Much of this site is nonpolar, a stretch of helical surface made of isoleucine, leucine, methionine and phenylalanine, but a histidine and several charged side chains lie among them. A binder has to cover the greasy parts without leaving polar groups buried and unpaired. The target is an XRE family transcriptional regulator from Selenomonadaceae, and the binder is a nanobody. Every structure and every effect on binding described here is predicted by computation, not measured.

Target sequence: MSINIHLLRSCMTYNSLTEEDVRKAIGMDKATFSTRMKDGDFTISQIHKMMRYIPLALEDVCSIFFSDDWGEYK

Starting nanobody: QVQLQESGGGLVQAGGSLRLSCVASGRSISDDLMVWFRQAPGKERKFVAAIFGELEFYAESVKGRFTISRDNAKNTVHLQMNSLKPEDTAVYYCHSRDLRTREDYWGKGTQVTVSS

Predicted starting complex, target first:
Amino acid sequence: MSINIHLLRSCMTYNSLTEEDVRKAIGMDKATFSTRMKDGDFTISQIHKMMRYIPLALEDVCSIFFSDDWGEYK
Amino acid sequence: QVQLQESGGGLVQAGGSLRLSCVASGRSISDDLMVWFRQAPGKERKFVAAIFGELEFYAESVKGRFTISRDNAKNTVHLQMNSLKPEDTAVYYCHSRDLRTREDYWGKGTQVTVSS
Repeated sequence: MSINIHLLRSCMTYNSLTEEDVRKAIGMDKATFSTRMKDGDFTISQIHKMMRYIPLALEDVCSIFFSDDWGEYK
Repeated sequence: QVQLQESGGGLVQAGGSLRLSCVASGRSISDDLMVWFRQAPGKERKFVAAIFGELEFYAESVKGRFTISRDNAKNTVHLQMNSLKPEDTAVYYCHSRDLRTREDYWGKGTQVTVSS
């Protein structure tokens, strides 16, 4: 499934996490991770693994994974 | 397509507890963003709590008092409500967001009334 990679990358930077940190945390090889960071087509299992490692607020979850207008929840 | 049915609402005295359930049918909700909202009479619907994967989120007004949980074996989400206050009085709605399709579904709601 396709997620907002730009926002995901911004969350990594905000939390002082490198892409290598995240790649290792979810157990993905370098070539596959590089491709996923371009196409956003992570599996659900991979998304859950990233969420365990990257500190995300509900706003981030909605924006990154659901392409959501978070305003409906405020 | 998902259908959501809430239960567990009722009348309770201030300081009491209730446990809400939201049973899903049609497909598994284990990968969904599951949310509890509430709506008091004459007020806007407000966020209460959400669960996605292992992450739990709470409105500030309910932190420490309410706990959201998921039982994937029963395709059910729960809201444990402790230390209830009259201001918690509302219709409580279960809401799901499908991670794959991004479609959303709503339950019909369950009334919670907290007397002083």

Numbering runs sequentially along each chain, with no antibody scheme. At the start, the binder's CDR2 lies against target Met51, Arg52 and Leu58, its CDR3 reaches target Met1, Phe66 and Asp68, and its framework residues Phe37 and Phe47 meet target Tyr73. Each design is compared with the working design, the best one so far.

The first design, R97A+R100V, gives a predicted loss. In CDR3, Arg97 rests on target Phe66 and forms a salt bridge with Asp68, while binder Arg100 touches target Met1. The replacements are shorter and uncharged, and the variant cannot be placed confidently on the target. Losing the salt bridge is a plausible cause, though the two mutations cannot be separated.

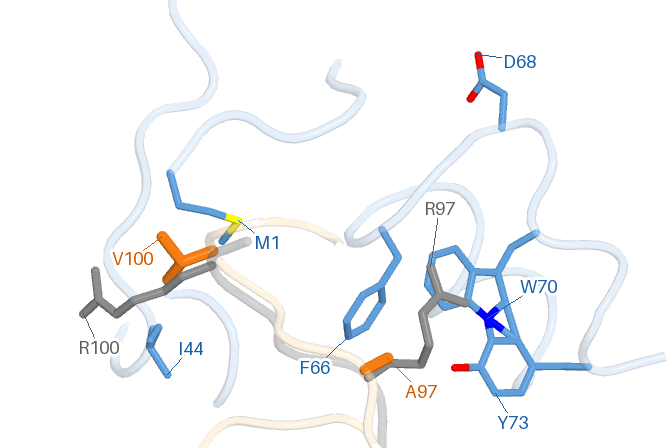
R97A+R100V near target Met1, Phe66 and Asp68, with old side chains in gray, new ones in orange and target residues in blue. Dashes in these pictures mark polar contacts in a single prediction; the text counts only contacts that most of the models share.

G53F+E54I brings a large predicted gain. Gly53 in CDR2 only grazes target His48 and Met51, whereas phenylalanine packs against both and against Ile47, which binder Phe52 gives up. Binder Ile54 still touches target Arg52 but cannot keep the glutamate's salt bridge. The likely reading is that a ring filling vacant space outweighs the lost charge pair. This becomes the working design.

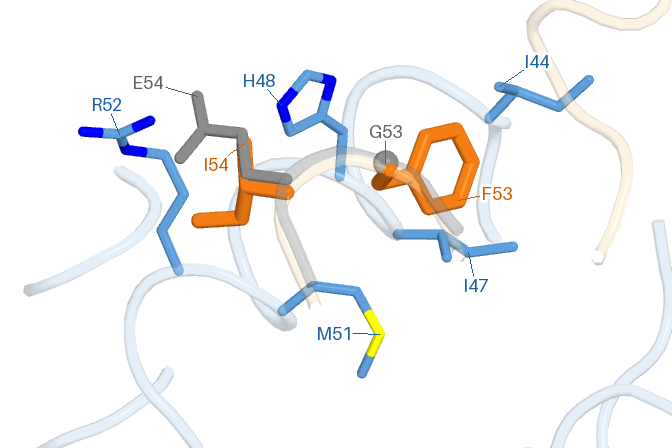
G53F+E54I beside target Ile47, His48, Met51 and Arg52.

With F52V+F53R+R97F comes a large predicted loss. Binder Phe52 covers target Met51, Val61, Phe65 and Phe66, and binder Arg97 now lies against target Phe66 and Trp70. The mutations remove two adjacent CDR2 rings, put a charge in place of one, and take a charge from CDR3. No reliable pose emerges to show which matters most.

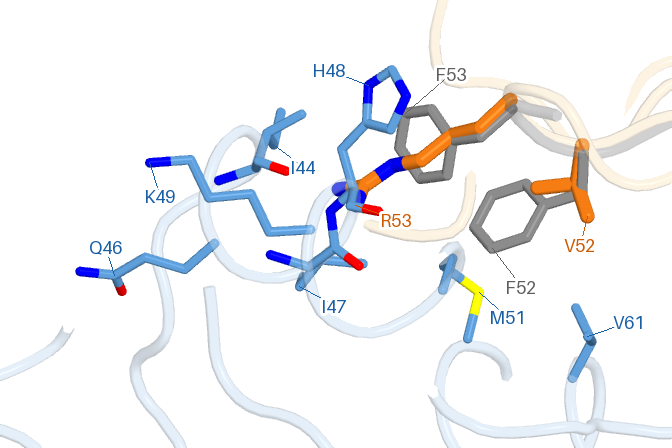
F52V+F53R laid onto the working design's pose, near target Ile47, His48, Met51 and Val61.

F53R+R102F also produces a large predicted loss, again without a trustworthy pose. Arg102 in CDR3 donates hydrogen bonds to the backbone of target Ser2 and Phe65, which a phenylalanine side chain cannot do. Arginine at binder position 53 probably also makes a poor partner for the nonpolar target residues Ile47 and Met51.

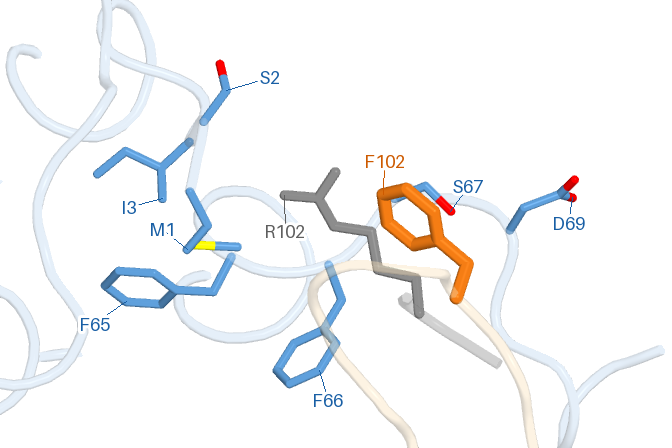
R102F laid onto the working design's pose, near target Ser2, Phe65 and Phe66.

The next design, I54E+R97K+E103A, yields a predicted gain. Restored binder Glu54 recovers the salt bridge to target Arg52 and hydrogen bonds to His48. Where binder Arg97 only packed on target Phe66 and Trp70, lysine touches Phe66 and Tyr73 and pairs with Asp68. Binder position 103 has no lasting contact before or after. The two charge pairs plausibly explain the gain, and all three mutations are carried forward.

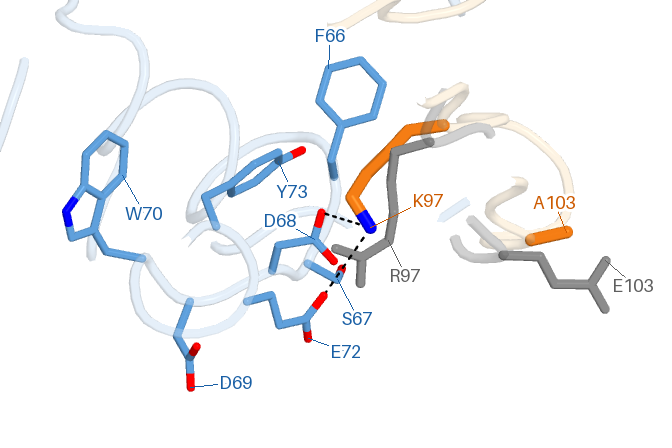
R97K+E103A with target Phe66, Asp68, Trp70 and Tyr73.

For E54P+L99S+T101A the result is a large predicted loss. Proline at binder position 54 touches target His48, Met51 and Arg52 but forfeits the glutamate's polar bonds. In CDR3, Leu99 spans target Met1, Ile44, Ile47 and Phe66, and the small, polar serine keeps only Phe66. Binder position 101 stays out of steady contact. A new backbone hydrogen bond from binder Phe53 to target His48 evidently does not compensate.

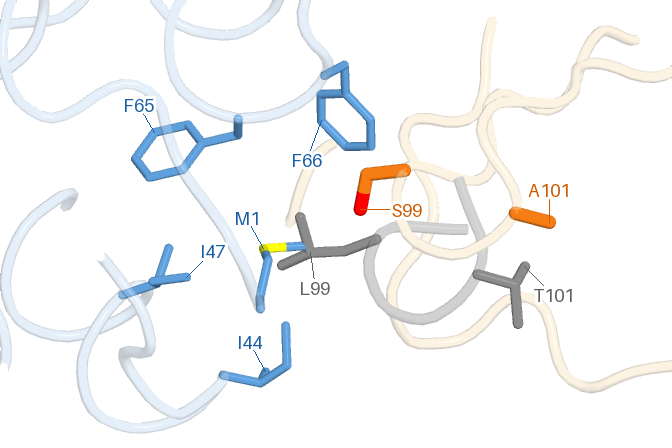
L99S+T101A with target Met1, Ile44, Ile47 and Phe66.

L33Y+L55M+T101V leads to a large predicted loss. Leu33 in CDR1 touches target Leu58 and Phe66, but tyrosine reaches only Phe66. Binder Met55 keeps the leucine's partners, target Met51 and Arg52, and binder Val101 makes no steady contact. Binder Ala50 and Phe57 also lose target Leu58 and Val61 respectively, so the bulkier tyrosine may be disturbing the fit around it.

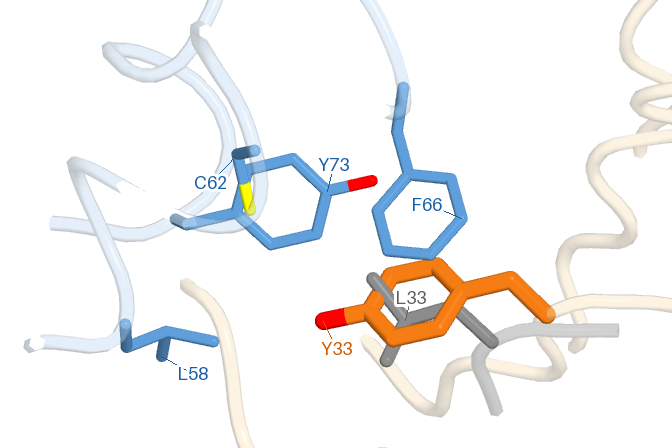
L33Y among target Leu58, Cys62, Phe66 and Tyr73.

Combining F53D+R102L causes a large predicted loss. Binder Asp53 gains a salt bridge to target Arg52 but lacks the ring's contact with Ile44, and neighboring binder Glu54 loses its hydrogen bond to target His48. Binder Leu102 rests on target Phe66 in place of the arginine's hydrogen bonds, here to Ser2 and Ser67. An added salt bridge need not repay what is given up with it.

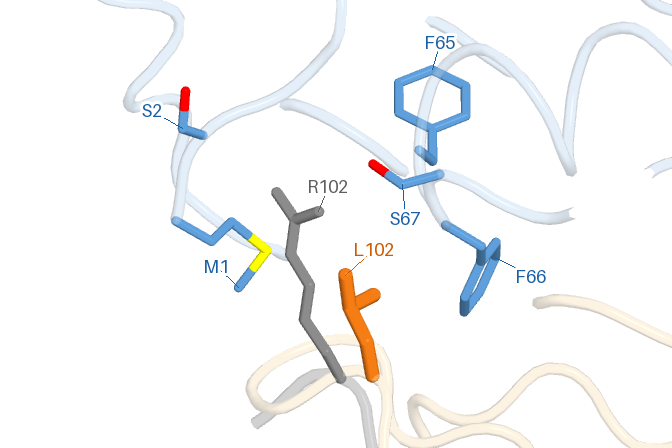
R102L beside target Ser2, Phe66 and Ser67.

F57Y+K97L registers a predicted loss. In CDR2, Tyr57 keeps the phenylalanine's contacts with target Met51, Leu58 and Val61. Binder Leu97 lies against target Phe66 and Trp70, abandoning Tyr73 and the salt bridge to Asp68. The contacts point toward the missing positive charge, although a cost from the tyrosine hydroxyl cannot be excluded.

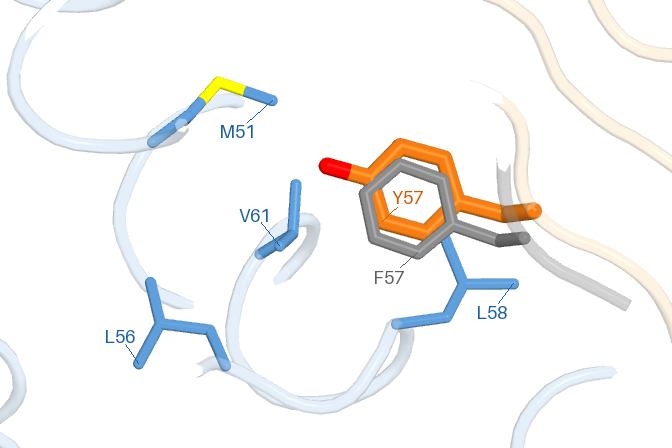
F57Y with target Met51, Leu58 and Val61.

From F52L+E56T comes a predicted gain. Binder Leu52 retains target Met51 and Phe66 while releasing His48, and binder position 56 has no steady contact in either form. Binder Phe53 picks up target Met51, but binder Leu55, Phe57 and Leu99 each shed some packing. A smaller residue may let the adjacent ring settle, though the contacts do not clearly explain the gain. Both mutations enter the working design.

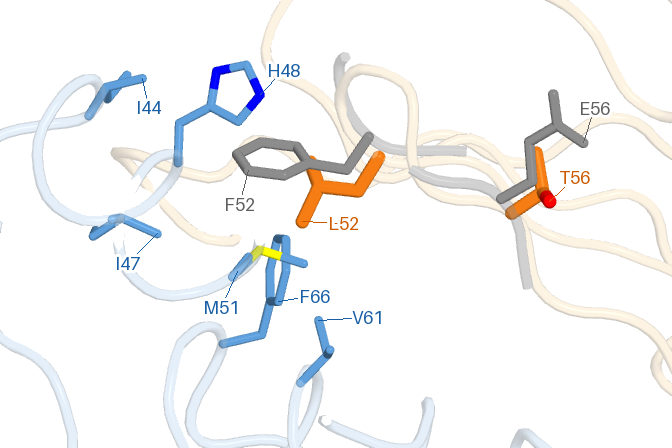
F52L+E56T near target His48, Met51 and Phe66.

E54T+F57Y shows a predicted loss. Threonine at binder position 54, short and neutral, only brushes target His48, losing both the hydrogen bond there and the salt bridge to Arg52. Binder Tyr57 holds target Leu58 but no longer Ala57 or Val61. Either mutation could be responsible.

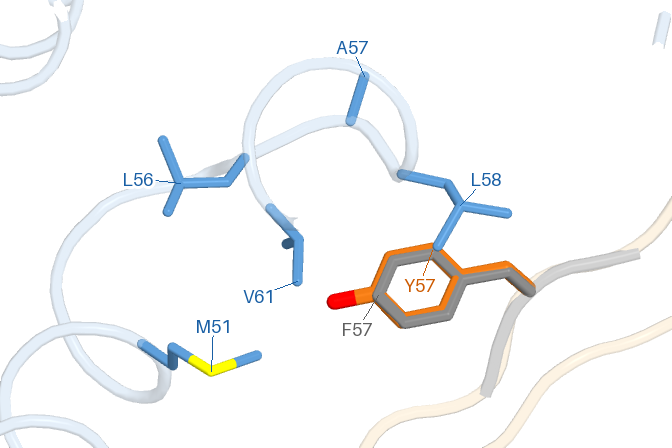
F57Y beside target Ala57, Leu58 and Val61.

The design F53N+L55I+R100K suffers a large predicted loss. Binder Ile55 and Lys100 preserve the existing contacts with target Met51 and Ile44 respectively. Binder Asn53, however, keeps only target His48, giving up Ile44 and Met51, and the hydrogen bond from binder Glu54 to that histidine disappears. Replacing a broad ring with a small amide seems the main cost.

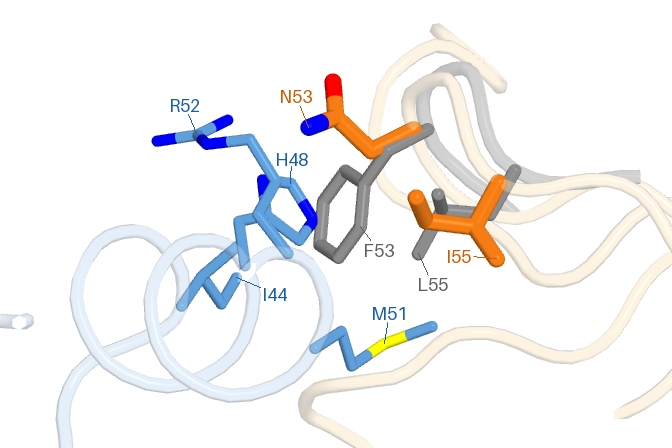
F53N+L55I with target Ile44, His48, Met51 and Arg52.

E54F+H95W+L99W ends in a large predicted loss. Binder Phe54 packs against target Met51 and Arg52 without the glutamate's polar bonds. In CDR3, Trp95 leans on target Tyr73, which the histidine hardly reached, and Trp99 adds target Ile47 and Phe65 to the leucine's partners. Meanwhile binder Leu33, Phe57 and Arg100 lose target Leu58, Val61 and Ile44 respectively. Large rings may add local contact while prying apart the surfaces around them.

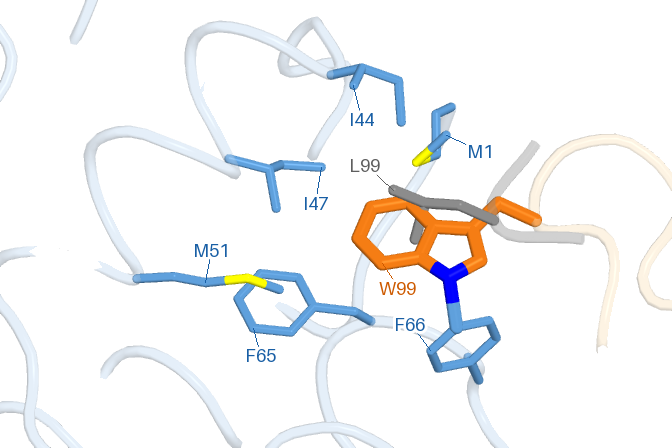
L99W among target Met1, Ile44, Ile47, Phe65 and Phe66.

With F57Y+L99K there is another large predicted loss. The nanobody shifts on the target, and its Tyr57 trades target Ala57 and Val61 for Glu59, Trp70 and a hydrogen bond to Lys74. Binder Lys99 leaves target Met1 and brings a charge among Ile44, Ile47, Phe65 and Phe66, where shedding water is probably costly. Binder Leu33, Phe47 and Ala50 all come away from target Leu58.

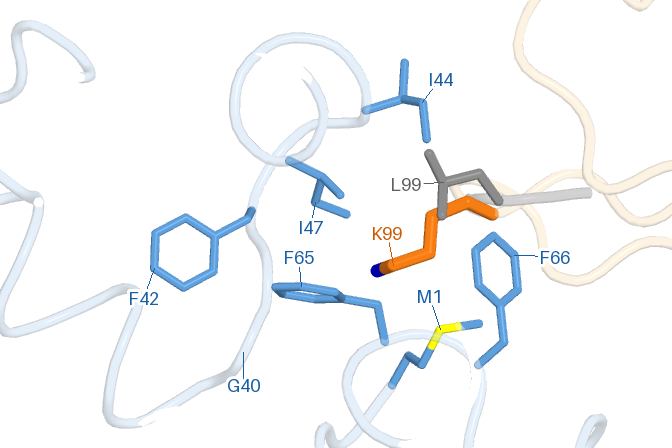
L99K with target Met1, Ile44, Ile47 and Phe66.

F53E+L99I+R100Y likewise gives a large predicted loss. In the working design all three binder positions touch target Ile44, with Phe53 also covering target His48 and Met51. The variant has no dependable pose, so its contacts are unknown. A carboxylate in place of the ring is a reasonable suspect, but reshaping CDR3 may contribute.

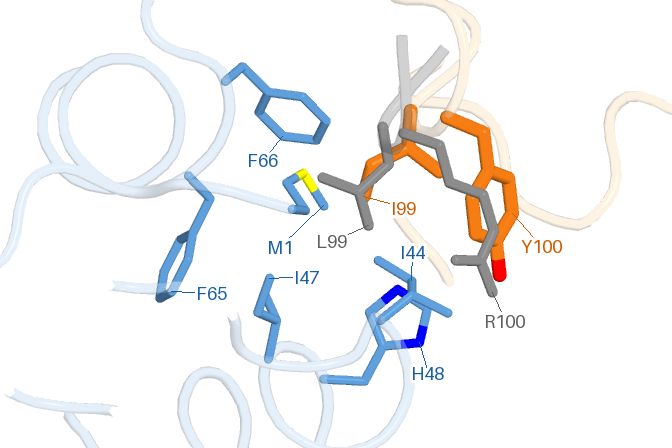
L99I+R100Y near target Met1, Ile44 and Phe66.

L33M+F53Y leaves predicted binding essentially unchanged. Binder Met33 keeps target Phe66 and exchanges Leu58 for Tyr73, and binder Ala50 also loses target Leu58. Binder Tyr53 stays on target His48 and Met51, though not Ile44. This is the only replacement of Phe53 that keeps an aromatic ring, which may be why it is tolerated. The working design stays as it is.

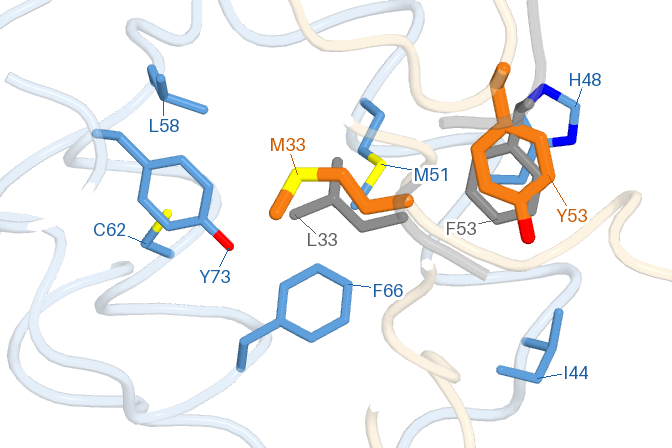
L33M+F53Y with target His48, Met51, Leu58, Phe66 and Tyr73.

A50Q+F53I+F57I results in a large predicted loss. In CDR2, the small Ala50 sits against target Leu58, Phe57 covers target Ala57, Leu58 and Val61, and Phe53 covers target Ile44, His48 and Met51. Glutamine may crowd the leucine, and isoleucines, though hydrophobic, lack the rings' flat faces. These remain inferences, because the variant's placement is uncertain.

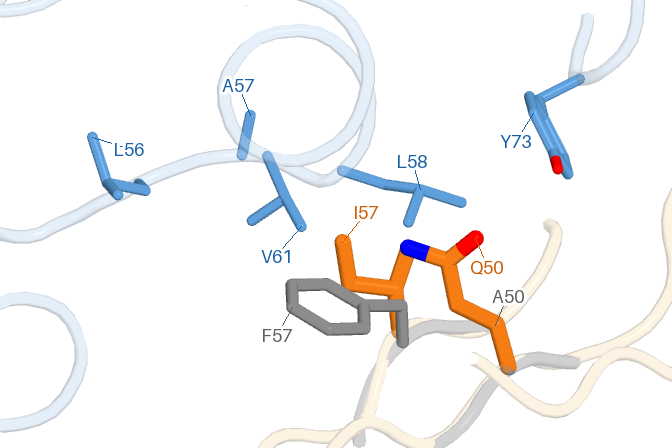
A50Q+F57I laid onto the working design's pose, near target Ala57, Leu58 and Val61.

The best design overall is the one reached with F52L+E56T. It differs from the start by F52L+G53F+E56T+R97K+E103A, shows a large predicted gain over it, and has a confidently modelled interface.

Final nanobody: QVQLQESGGGLVQAGGSLRLSCVASGRSISDDLMVWFRQAPGKERKFVAAILFELTFYAESVKGRFTISRDNAKNTVHLQMNSLKPEDTAVYYCHSKDLRTRADYWGKGTQVTVSS

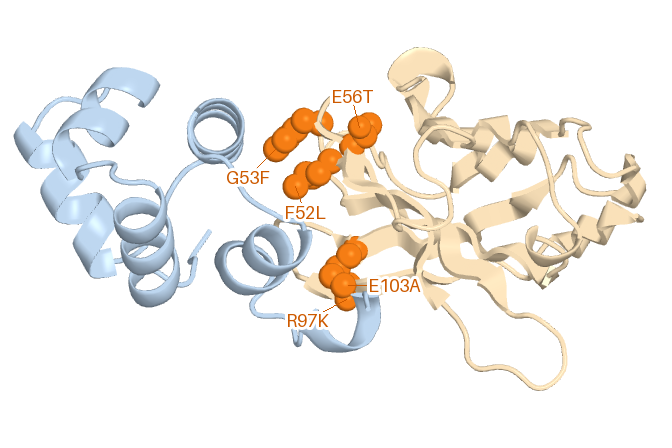
The whole final complex, with the target in pale blue, the binder in pale orange and side chains that differ from the start as orange spheres.

Against this target, the predictions favor a closely fitted nonpolar surface with matched charges beside it. The clearest preference is for an aromatic ring at binder position 53, over target His48 and Met51. Around it, they favor binder Leu52 on target Met51 and Phe66, Leu33 on target Leu58 and Phe66, and Leu99 on target Met1, Ile44 and Phe66, with binder Ala50 and Phe57 against target Leu58. The favored polar partners are binder Glu54 for target His48 and Arg52, binder Lys97 for target Asp68, and binder Arg102 for the target backbone at Ser2 and Phe65.

The binder changes to avoid, going by the predicted losses, are a nonaromatic residue at 53, a neutral one at 97, a nonpolar one at 102, tyrosine at 33 or 57, and a polar, charged or oversized residue at 99. Because every design changes several positions together, these preferences are inferred from patterns across designs, and none rests on an isolated mutation.